# Shaping a minibinder for LtrA

The target is the group II intron-encoded protein LtrA from Actinomycetes.

Target sequence: MVNTDELEHAVFTAERRVLKIQAKLHRWARDDPRRRFGDLFNLVADPAFLLVAWDRVSGNKGAKTAGVDGRTARSIEAWQGVEEFLDGLRSSIKDRSFRPLPVRERMIPKAGGKLRRLGIPTVADRVVQASLKLVLEPIFERRSGRTSSAASSEQ

Starting binder: DDDEEIGYFLKAATTYLIEALILGPKDKDDAKDLLKQAERYKKKAVKVLDDDDDDEELKEEIEFFKKAISFLWRIINEK

The predicted pose of the binder on its target:
Amino acid sequence: MVNTDELEHAVFTAERRVLKIQAKLHRWARDDPRRRFGDLFNLVADPAFLLVAWDRVSGNKGAKTAGVDGRTARSIEAWQGVEEFLDGLRSSIKDRSFRPLPVRERMIPKAGGKLRRLGIPTVADRVVQASLKLVLEPIFERRSGRTSSAASSEQ
Amino acid sequence: DDDEEIGYFLKAATTYLIEALILGPKDKDDAKDLLKQAERYKKKAVKVLDDDDDDEELKEEIEFFKKAISFLWRIINEK
């Protein structure tokens, strides 16, 4: 039986692991710009990255917003459970069956017309999007803050 | 609602980026087509933001997509 404290501890542990990997990715990108990143796909599916991504999605204003599948982060946590949800998501990424819902161009009425409903991304899509950002940001972000960028420009 | 349009376009760009990352190692031509779609939606977001350019968080988000698309494009074309 998983309770809220166990989930919070798991998220904390995953965050530390993600930060260590992000630091490694940052150093590799900085030190070897031609480095091949053949493991990026596996990192997007990594359980720690998915759990941290889940935490970001479930903690924002959109946690109660259902996607086209009718599910919210809150309802997934309540009825399926976070661990089972993320295990299924990881499996779908690894076997290449994951298909993000394509988002169509929105037709916005200017005055008095009805809004055309566009597909709001599922929670699964939002989690994978957040995981992708966790993997890629350290690769092309030079620093987590505004540090001696003038000193580094002497390359 | 311009914020909703930009958010929609950036989510579309993200969707195509994810699919390009998943397919890219296997199907370079398809991955390039997906990156072109990601670029198309990023450009739509940029166009809307230019009309309302006081949102620095959206500017940073768009910059992230610009870098991500460039990065994946280089990786896919590199042999």

All structures and binding outcomes here are computed estimates, and none has been measured.

## Around target Phe37 and the binder's ends

Step 1. What comes of changing lysine 79 to leucine, at the binder's C-terminus?

Prediction: The design ranks higher and becomes the baseline. Lys79 sits near the similarly charged target Arg36, whereas Leu79 rests against target Arg34. The binder shifts, bringing its Ile75 against target Phe37. Less repulsion and added nonpolar contact probably both help.

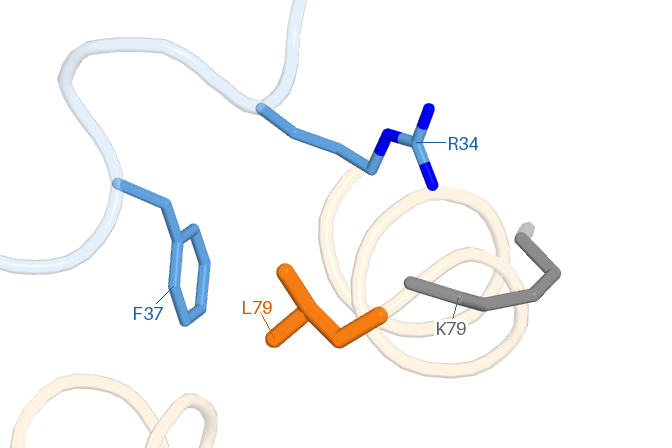
Lysine 79 to leucine, overlaid near target Arg34 and Phe37, with the old side chain gray, the new orange and target residues blue. Throughout, dashed lines are the polar contacts of just the one model drawn; the description keeps to bonds found in a majority of the models.

Step 2. How does proline 25 to phenylalanine, in helix 1, fare?

Prediction: It ranks lower. The larger ring keeps proline's contact with target Phe37 and adds Gly38, but the binder moves, perhaps to accommodate the bulk.

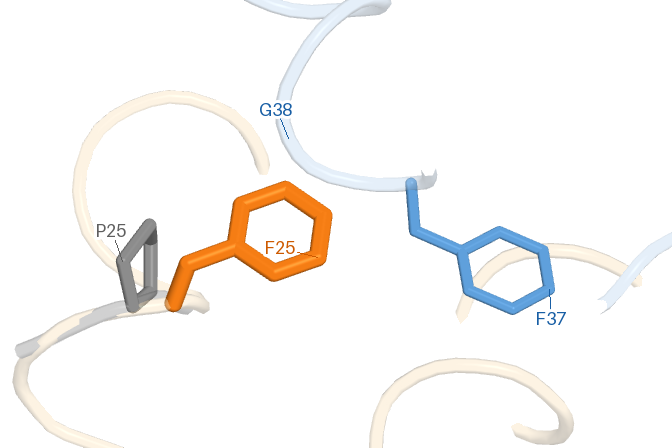
Proline 25 to phenylalanine, overlaid beside target Phe37 and Gly38.

Step 3. What about aspartate 2 to serine, glutamate 4 to lysine, glycine 24 to lysine and isoleucine 76 to valine?

Prediction: Together they rank worse. The binder repositions, its Lys4 reaches target Arg117, and position 2 stays unengaged. Val76 still meets target Phe37, but Lys24 loses glycine's faint contact there. No single edit can be blamed.

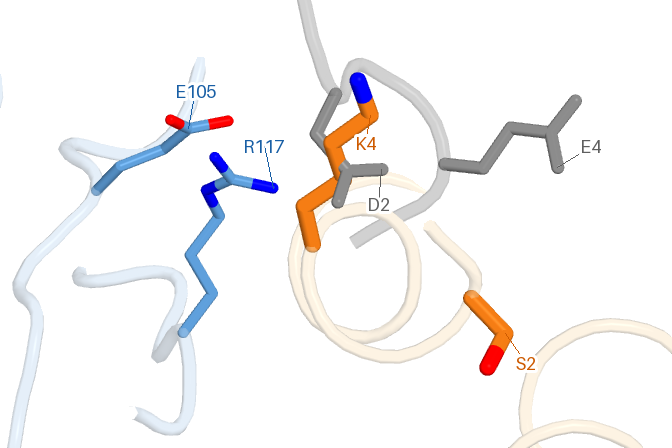
Glutamate 4 to lysine and aspartate 2 to serine, overlaid near target Glu105 and Arg117.

## The faces of helices 1 and 3

Step 4. Does alanine 68 to glycine, in helix 3, matter?

Prediction: The edit is predicted to impair binding. Alanine's methyl group lies against target Phe140, which glycine only grazes. Glycine may also make the helix less stable.

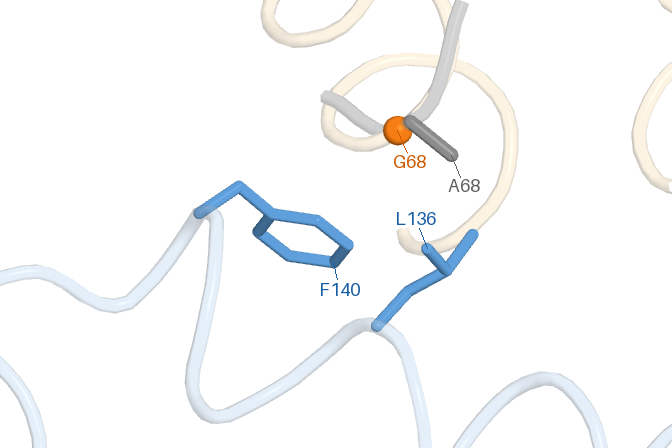
Alanine 68 to glycine, beside target Leu136 and Phe140.

Step 5. What follows from threonine 15 to alanine, leucine 17 to arginine, leucine 21 to isoleucine and leucine 49 to valine?

Prediction: The design ranks far lower and cannot be placed reliably on the target. In the baseline, Thr15 meets target Pro100, Leu17 meets target Leu132, and Leu21 meets target Leu40 and Phe41, while loop residue Leu49 has no lasting partner. Putting a charged arginine against this hydrophobic patch is a plausible cause, though it is not tested alone.

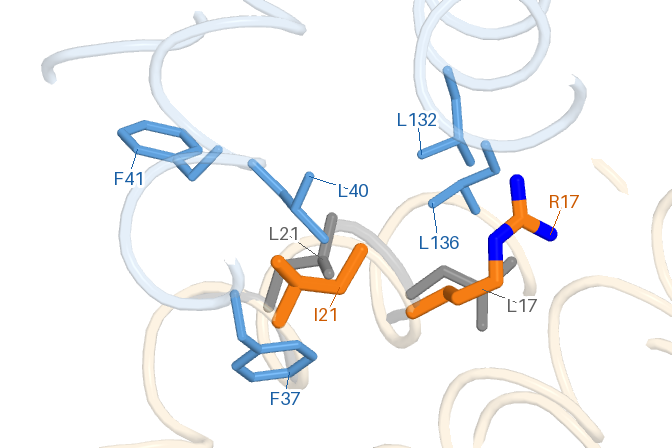
Leucine 21 to isoleucine and leucine 17 to arginine, superimposed on the earlier pose near target Leu40, Phe41 and Leu132.

Step 6. What does shortening glutamate 57 to aspartate, in helix 3, do?

Prediction: The ranking hardly moves, so the baseline stays. Neither side chain steadily touches the target. Elsewhere, binder Lys11 gains contact with target Pro100, and binder Glu61 loses its salt bridge to target Lys133.

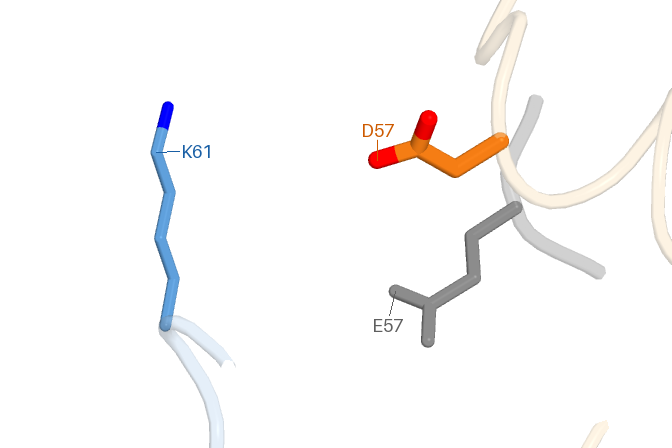
Glutamate 57 to aspartate, with target Lys61.

Step 7. How do glutamate 4 to alanine, threonine 15 to glycine, phenylalanine 65 to tyrosine and isoleucine 75 to leucine fare together?

Prediction: They rank better, and all carry forward. In a shifted pose, Tyr65 keeps phenylalanine's contact with target Gln129 and adds a hydrogen bond to it. Leu75 reaches beyond target Phe37 to Pro33 and Arg36. Ala4 brushes target Gly119 and Ile120, while Gly15 retains little of threonine's contact with target Pro100. The helix 3 gains could explain the result, but no edit is isolated.

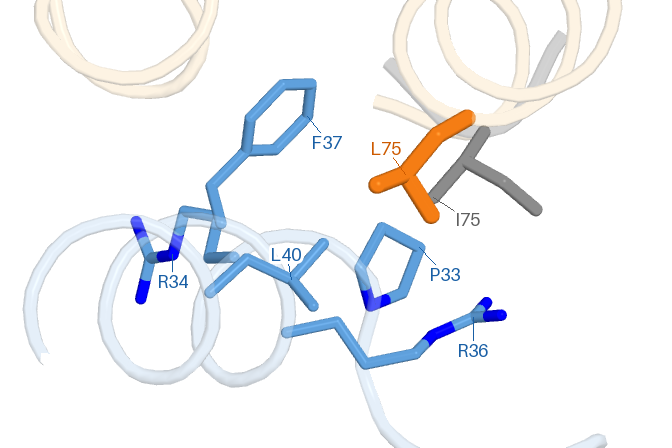
Isoleucine 75 to leucine, near target Pro33, Arg36 and Phe37.

## Helix 1 near target Pro121

Step 8. What happens with lysine 11 to leucine and isoleucine 22 to alanine?

Prediction: The pair is predicted to improve binding and joins the baseline. Leu11 gives up lysine's salt bridge to target Asp125, yet still touches that residue and Pro121, and adds Gln129. Ala22 keeps target Phe41 but releases Arg96. As the binder resettles, its Ile18 gains target Val44, while some contacts disappear, including the salt bridge from its Glu78 to target Arg36. Leucine may be cheaper to bury than lysine, though either edit could be responsible.

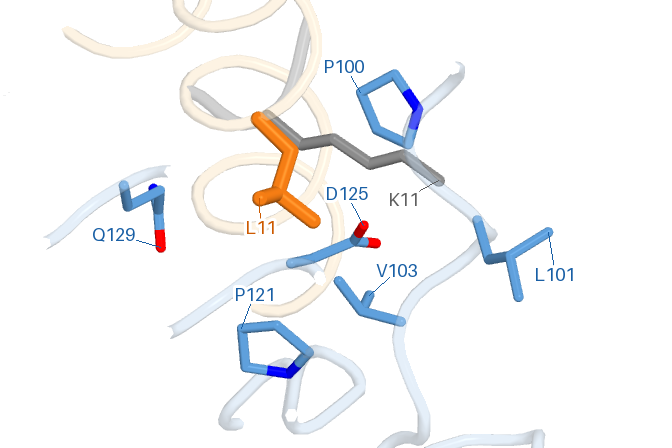
Lysine 11 to leucine, overlaid near target Pro121, Asp125 and Gln129.

Step 9. And glycine 7 to isoleucine, one helical turn away?

Prediction: This ranks higher and is kept. Glycine merely skims target Val103, whereas isoleucine settles against target Gly119 and Pro121. Its branched hydrocarbon probably fills space that glycine leaves empty.

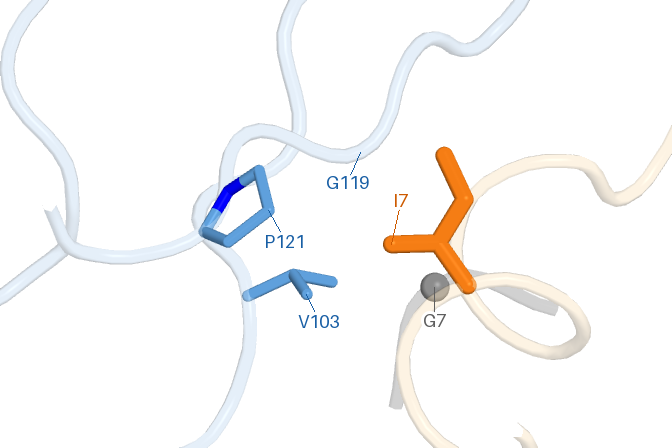
Glycine 7 to isoleucine, among target Val103, Gly119 and Pro121.

Step 10. Where do aspartate 2 to alanine, tyrosine 8 to phenylalanine, glutamate 19 to threonine and alanine 20 to phenylalanine lead?

Prediction: The variant ranks far worse. Salt bridges from Asp2 to target Arg117 and from Glu19 to target Arg96 vanish. Phe8 lacks tyrosine's contacts with target Pro102 and Val103, and Phe20 lacks alanine's light touch on target Phe37. The binder moves and sheds other contacts too, so the damage may have several sources.

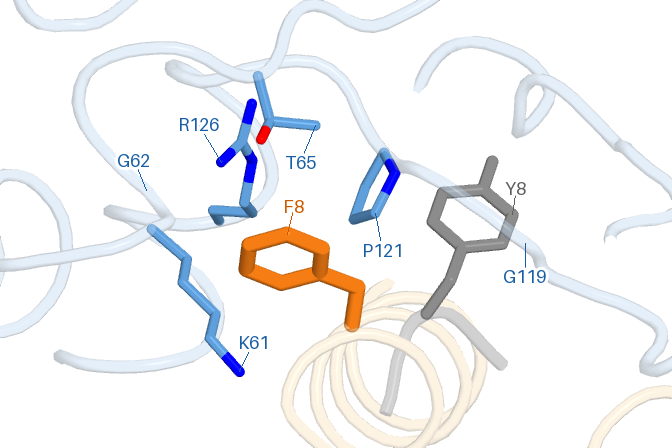
Tyrosine 8 to phenylalanine, overlaid with target Lys61, Gly119, Pro121 and Arg126 in view.

## Around target Phe41, Phe140 and Asp125

Step 11. What is the effect of alanine 20 to histidine with phenylalanine 71 to tyrosine?

Prediction: They are predicted to impair binding greatly. Phe71, in helix 3, nestles among target Leu40, Leu136, Ile139 and Phe140, of which tyrosine retains only Ile139. His20 has no stable target contact. A hydroxyl may be unwelcome in the greasy pocket, or a larger residue at position 20 may disturb the fit.

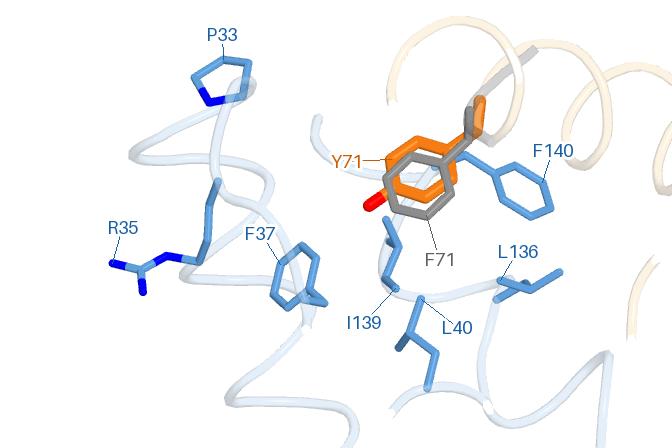
Phenylalanine 71 to tyrosine, near target Leu40, Leu136, Ile139 and Phe140.

Step 12. Does alanine 22 to methionine, in helix 1, change anything?

Prediction: It ranks about level, and alanine stays. Methionine keeps target Phe41 and adds Arg96, while binder Thr14 gains target Val128. The contacts do not explain why no benefit follows.

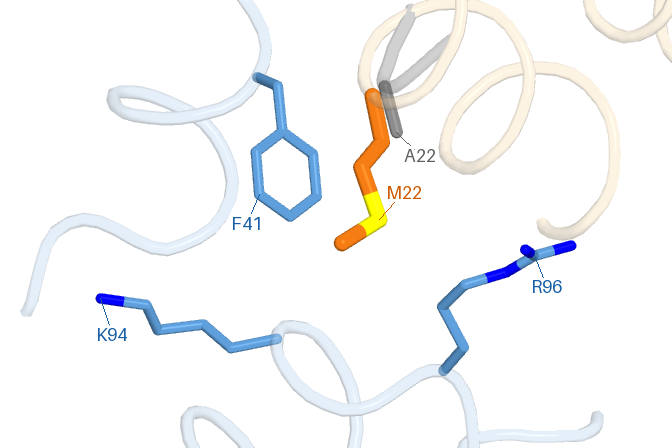
Alanine 22 to methionine, beside target Phe41, Lys94 and Arg96.

Step 13. What about leucine 21 to methionine with alanine 68 to serine?

Prediction: The ranking is much the same, and neither edit is kept. Met21 holds target Leu40 and Phe41 while trading Phe37 for Leu132. Ser68, like alanine, rests on target Phe140. A flexible hydrophobic residue and a small one seem adequate substitutes.

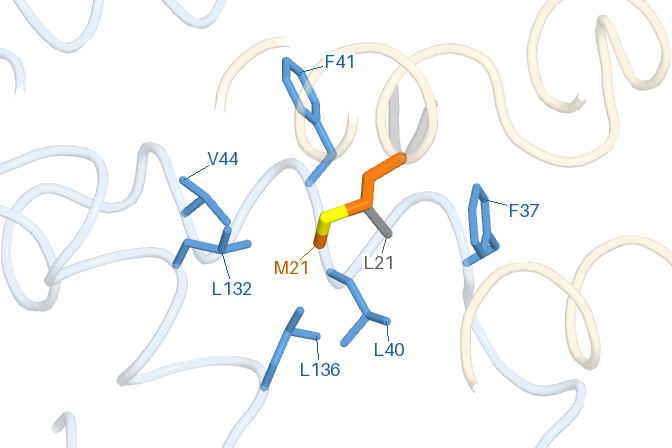
Leucine 21 to methionine, among target Phe37, Leu40, Phe41 and Leu132.

Step 14. How does helix 3 take phenylalanine 64 to tyrosine, tyrosine 65 to leucine, lysine 67 to leucine and isoleucine 76 to threonine?

Prediction: The combination ranks lower. Tyr64 loses target Leu132 and Leu136, and Leu65 forfeits the hydrogen bond to target Gln129. Leu67 and Thr76 retain target Phe140 and Phe37, respectively. Gains elsewhere, including a hydrogen bond from binder Glu61 to target Gln129, apparently fail to compensate.

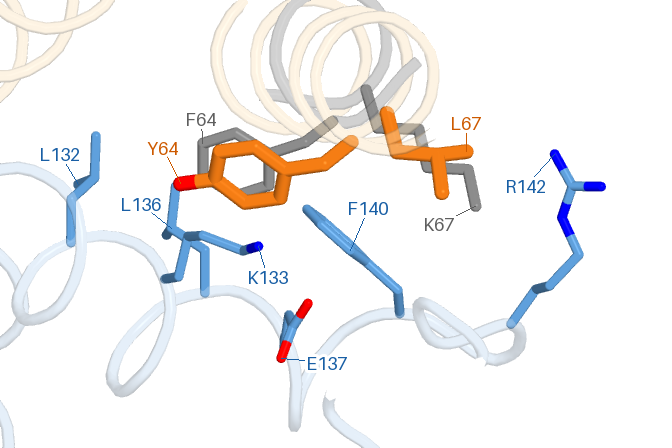
Phenylalanine 64 to tyrosine and lysine 67 to leucine, near target Leu132, Leu136 and Phe140.

Step 15. What if helix 1 receives leucine 11 to glutamate and glycine 24 to glutamate?

Prediction: The design ranks worse. Glu11 still touches target Pro121 but brings a negative charge near target Asp125, which probably repels it. Glu24 loses glycine's slight contact with target Phe37, and binder Pro25 also leaves that ring, so both edits may contribute.

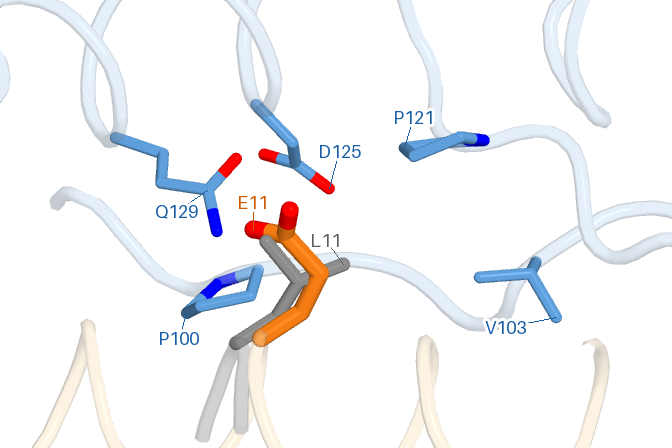
Leucine 11 to glutamate, near target Pro121, Asp125 and Gln129.

Step 16. How does alanine 22 to glutamine compare?

Prediction: It roughly ties with the baseline and is not adopted. Glutamine keeps target Phe41, adds Arg96 and hydrogen-bonds to the backbone of target Lys94. As with methionine, extra contacts need not raise the ranking.

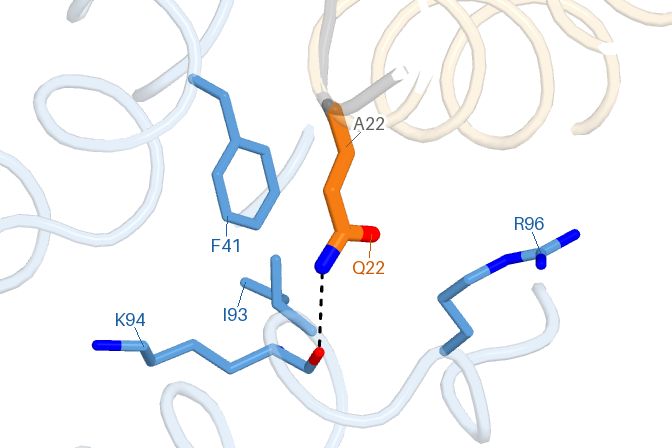
Alanine 22 to glutamine, beside target Phe41, Lys94 and Arg96.

Step 17. What results from aspartate 3 to lysine with leucine 21 to tyrosine?

Prediction: The pair ranks far lower. Lys3 replaces a salt bridge to target Arg116 with a like charge, and binder Asp55 loses its bridge to the same arginine. Tyr21 keeps target Leu40 and Phe41 but loses Phe37. Repulsion and an ill-fitting ring are both plausible causes.

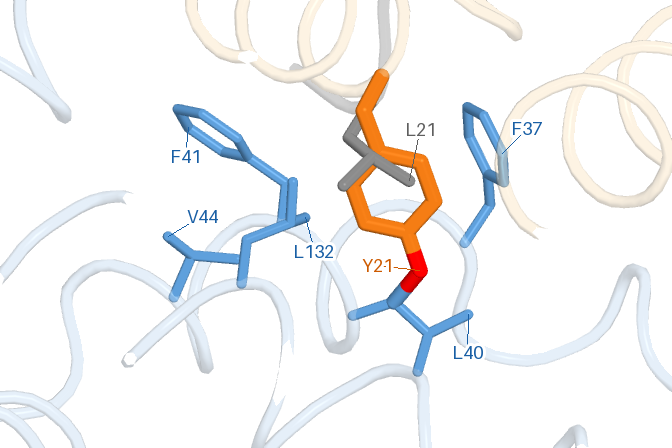
Leucine 21 to tyrosine, near target Phe37, Leu40 and Phe41.

## The whole interface

The best design comes from step 9 and includes the edits of steps 1, 7 and 8. It ranks far higher than the start, and its interface is predicted with confidence.

Final binder: DDDAEIIYFLLAATGYLIEALALGPKDKDDAKDLLKQAERYKKKAVKVLDDDDDDEELKEEIEFYKKAISFLWRLINEL

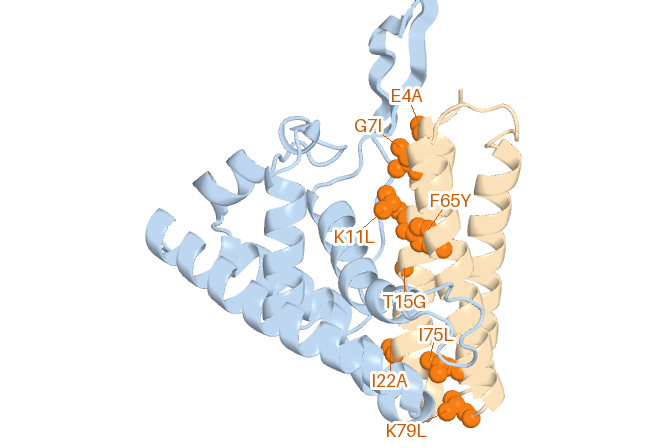
The final complex, with the target pale blue, the binder pale orange and side chains that differ from the start as orange spheres.

The predictions favor a largely hydrophobic face built from helices 1 and 3. On helix 1, aliphatic Ile7 and Leu11 cover target Pro121, while Leu17, Ile18 and Leu21 cover the patch around target Phe41 and Leu132. Position 22 accepts alanine, methionine or glutamine. On helix 3, Phe64 and Phe71 meet target Leu136 and Phe140, with a small side chain at 68 between them, and Leu75 and Ile76 lie against target Phe37.

The favored polar contacts are Tyr65 with target Gln129, and the binder's acidic residues at 2, 3, 19, 55 and 61 with basic target residues.

The predictions disfavor glycine at 68 and phenylalanine at 25. With less certainty, because the edits come in groups, they also argue against like charges facing target Arg116 or Asp125, arginine at 17, tyrosine at 21, 64 or 71, and large side chains at 20 or 24.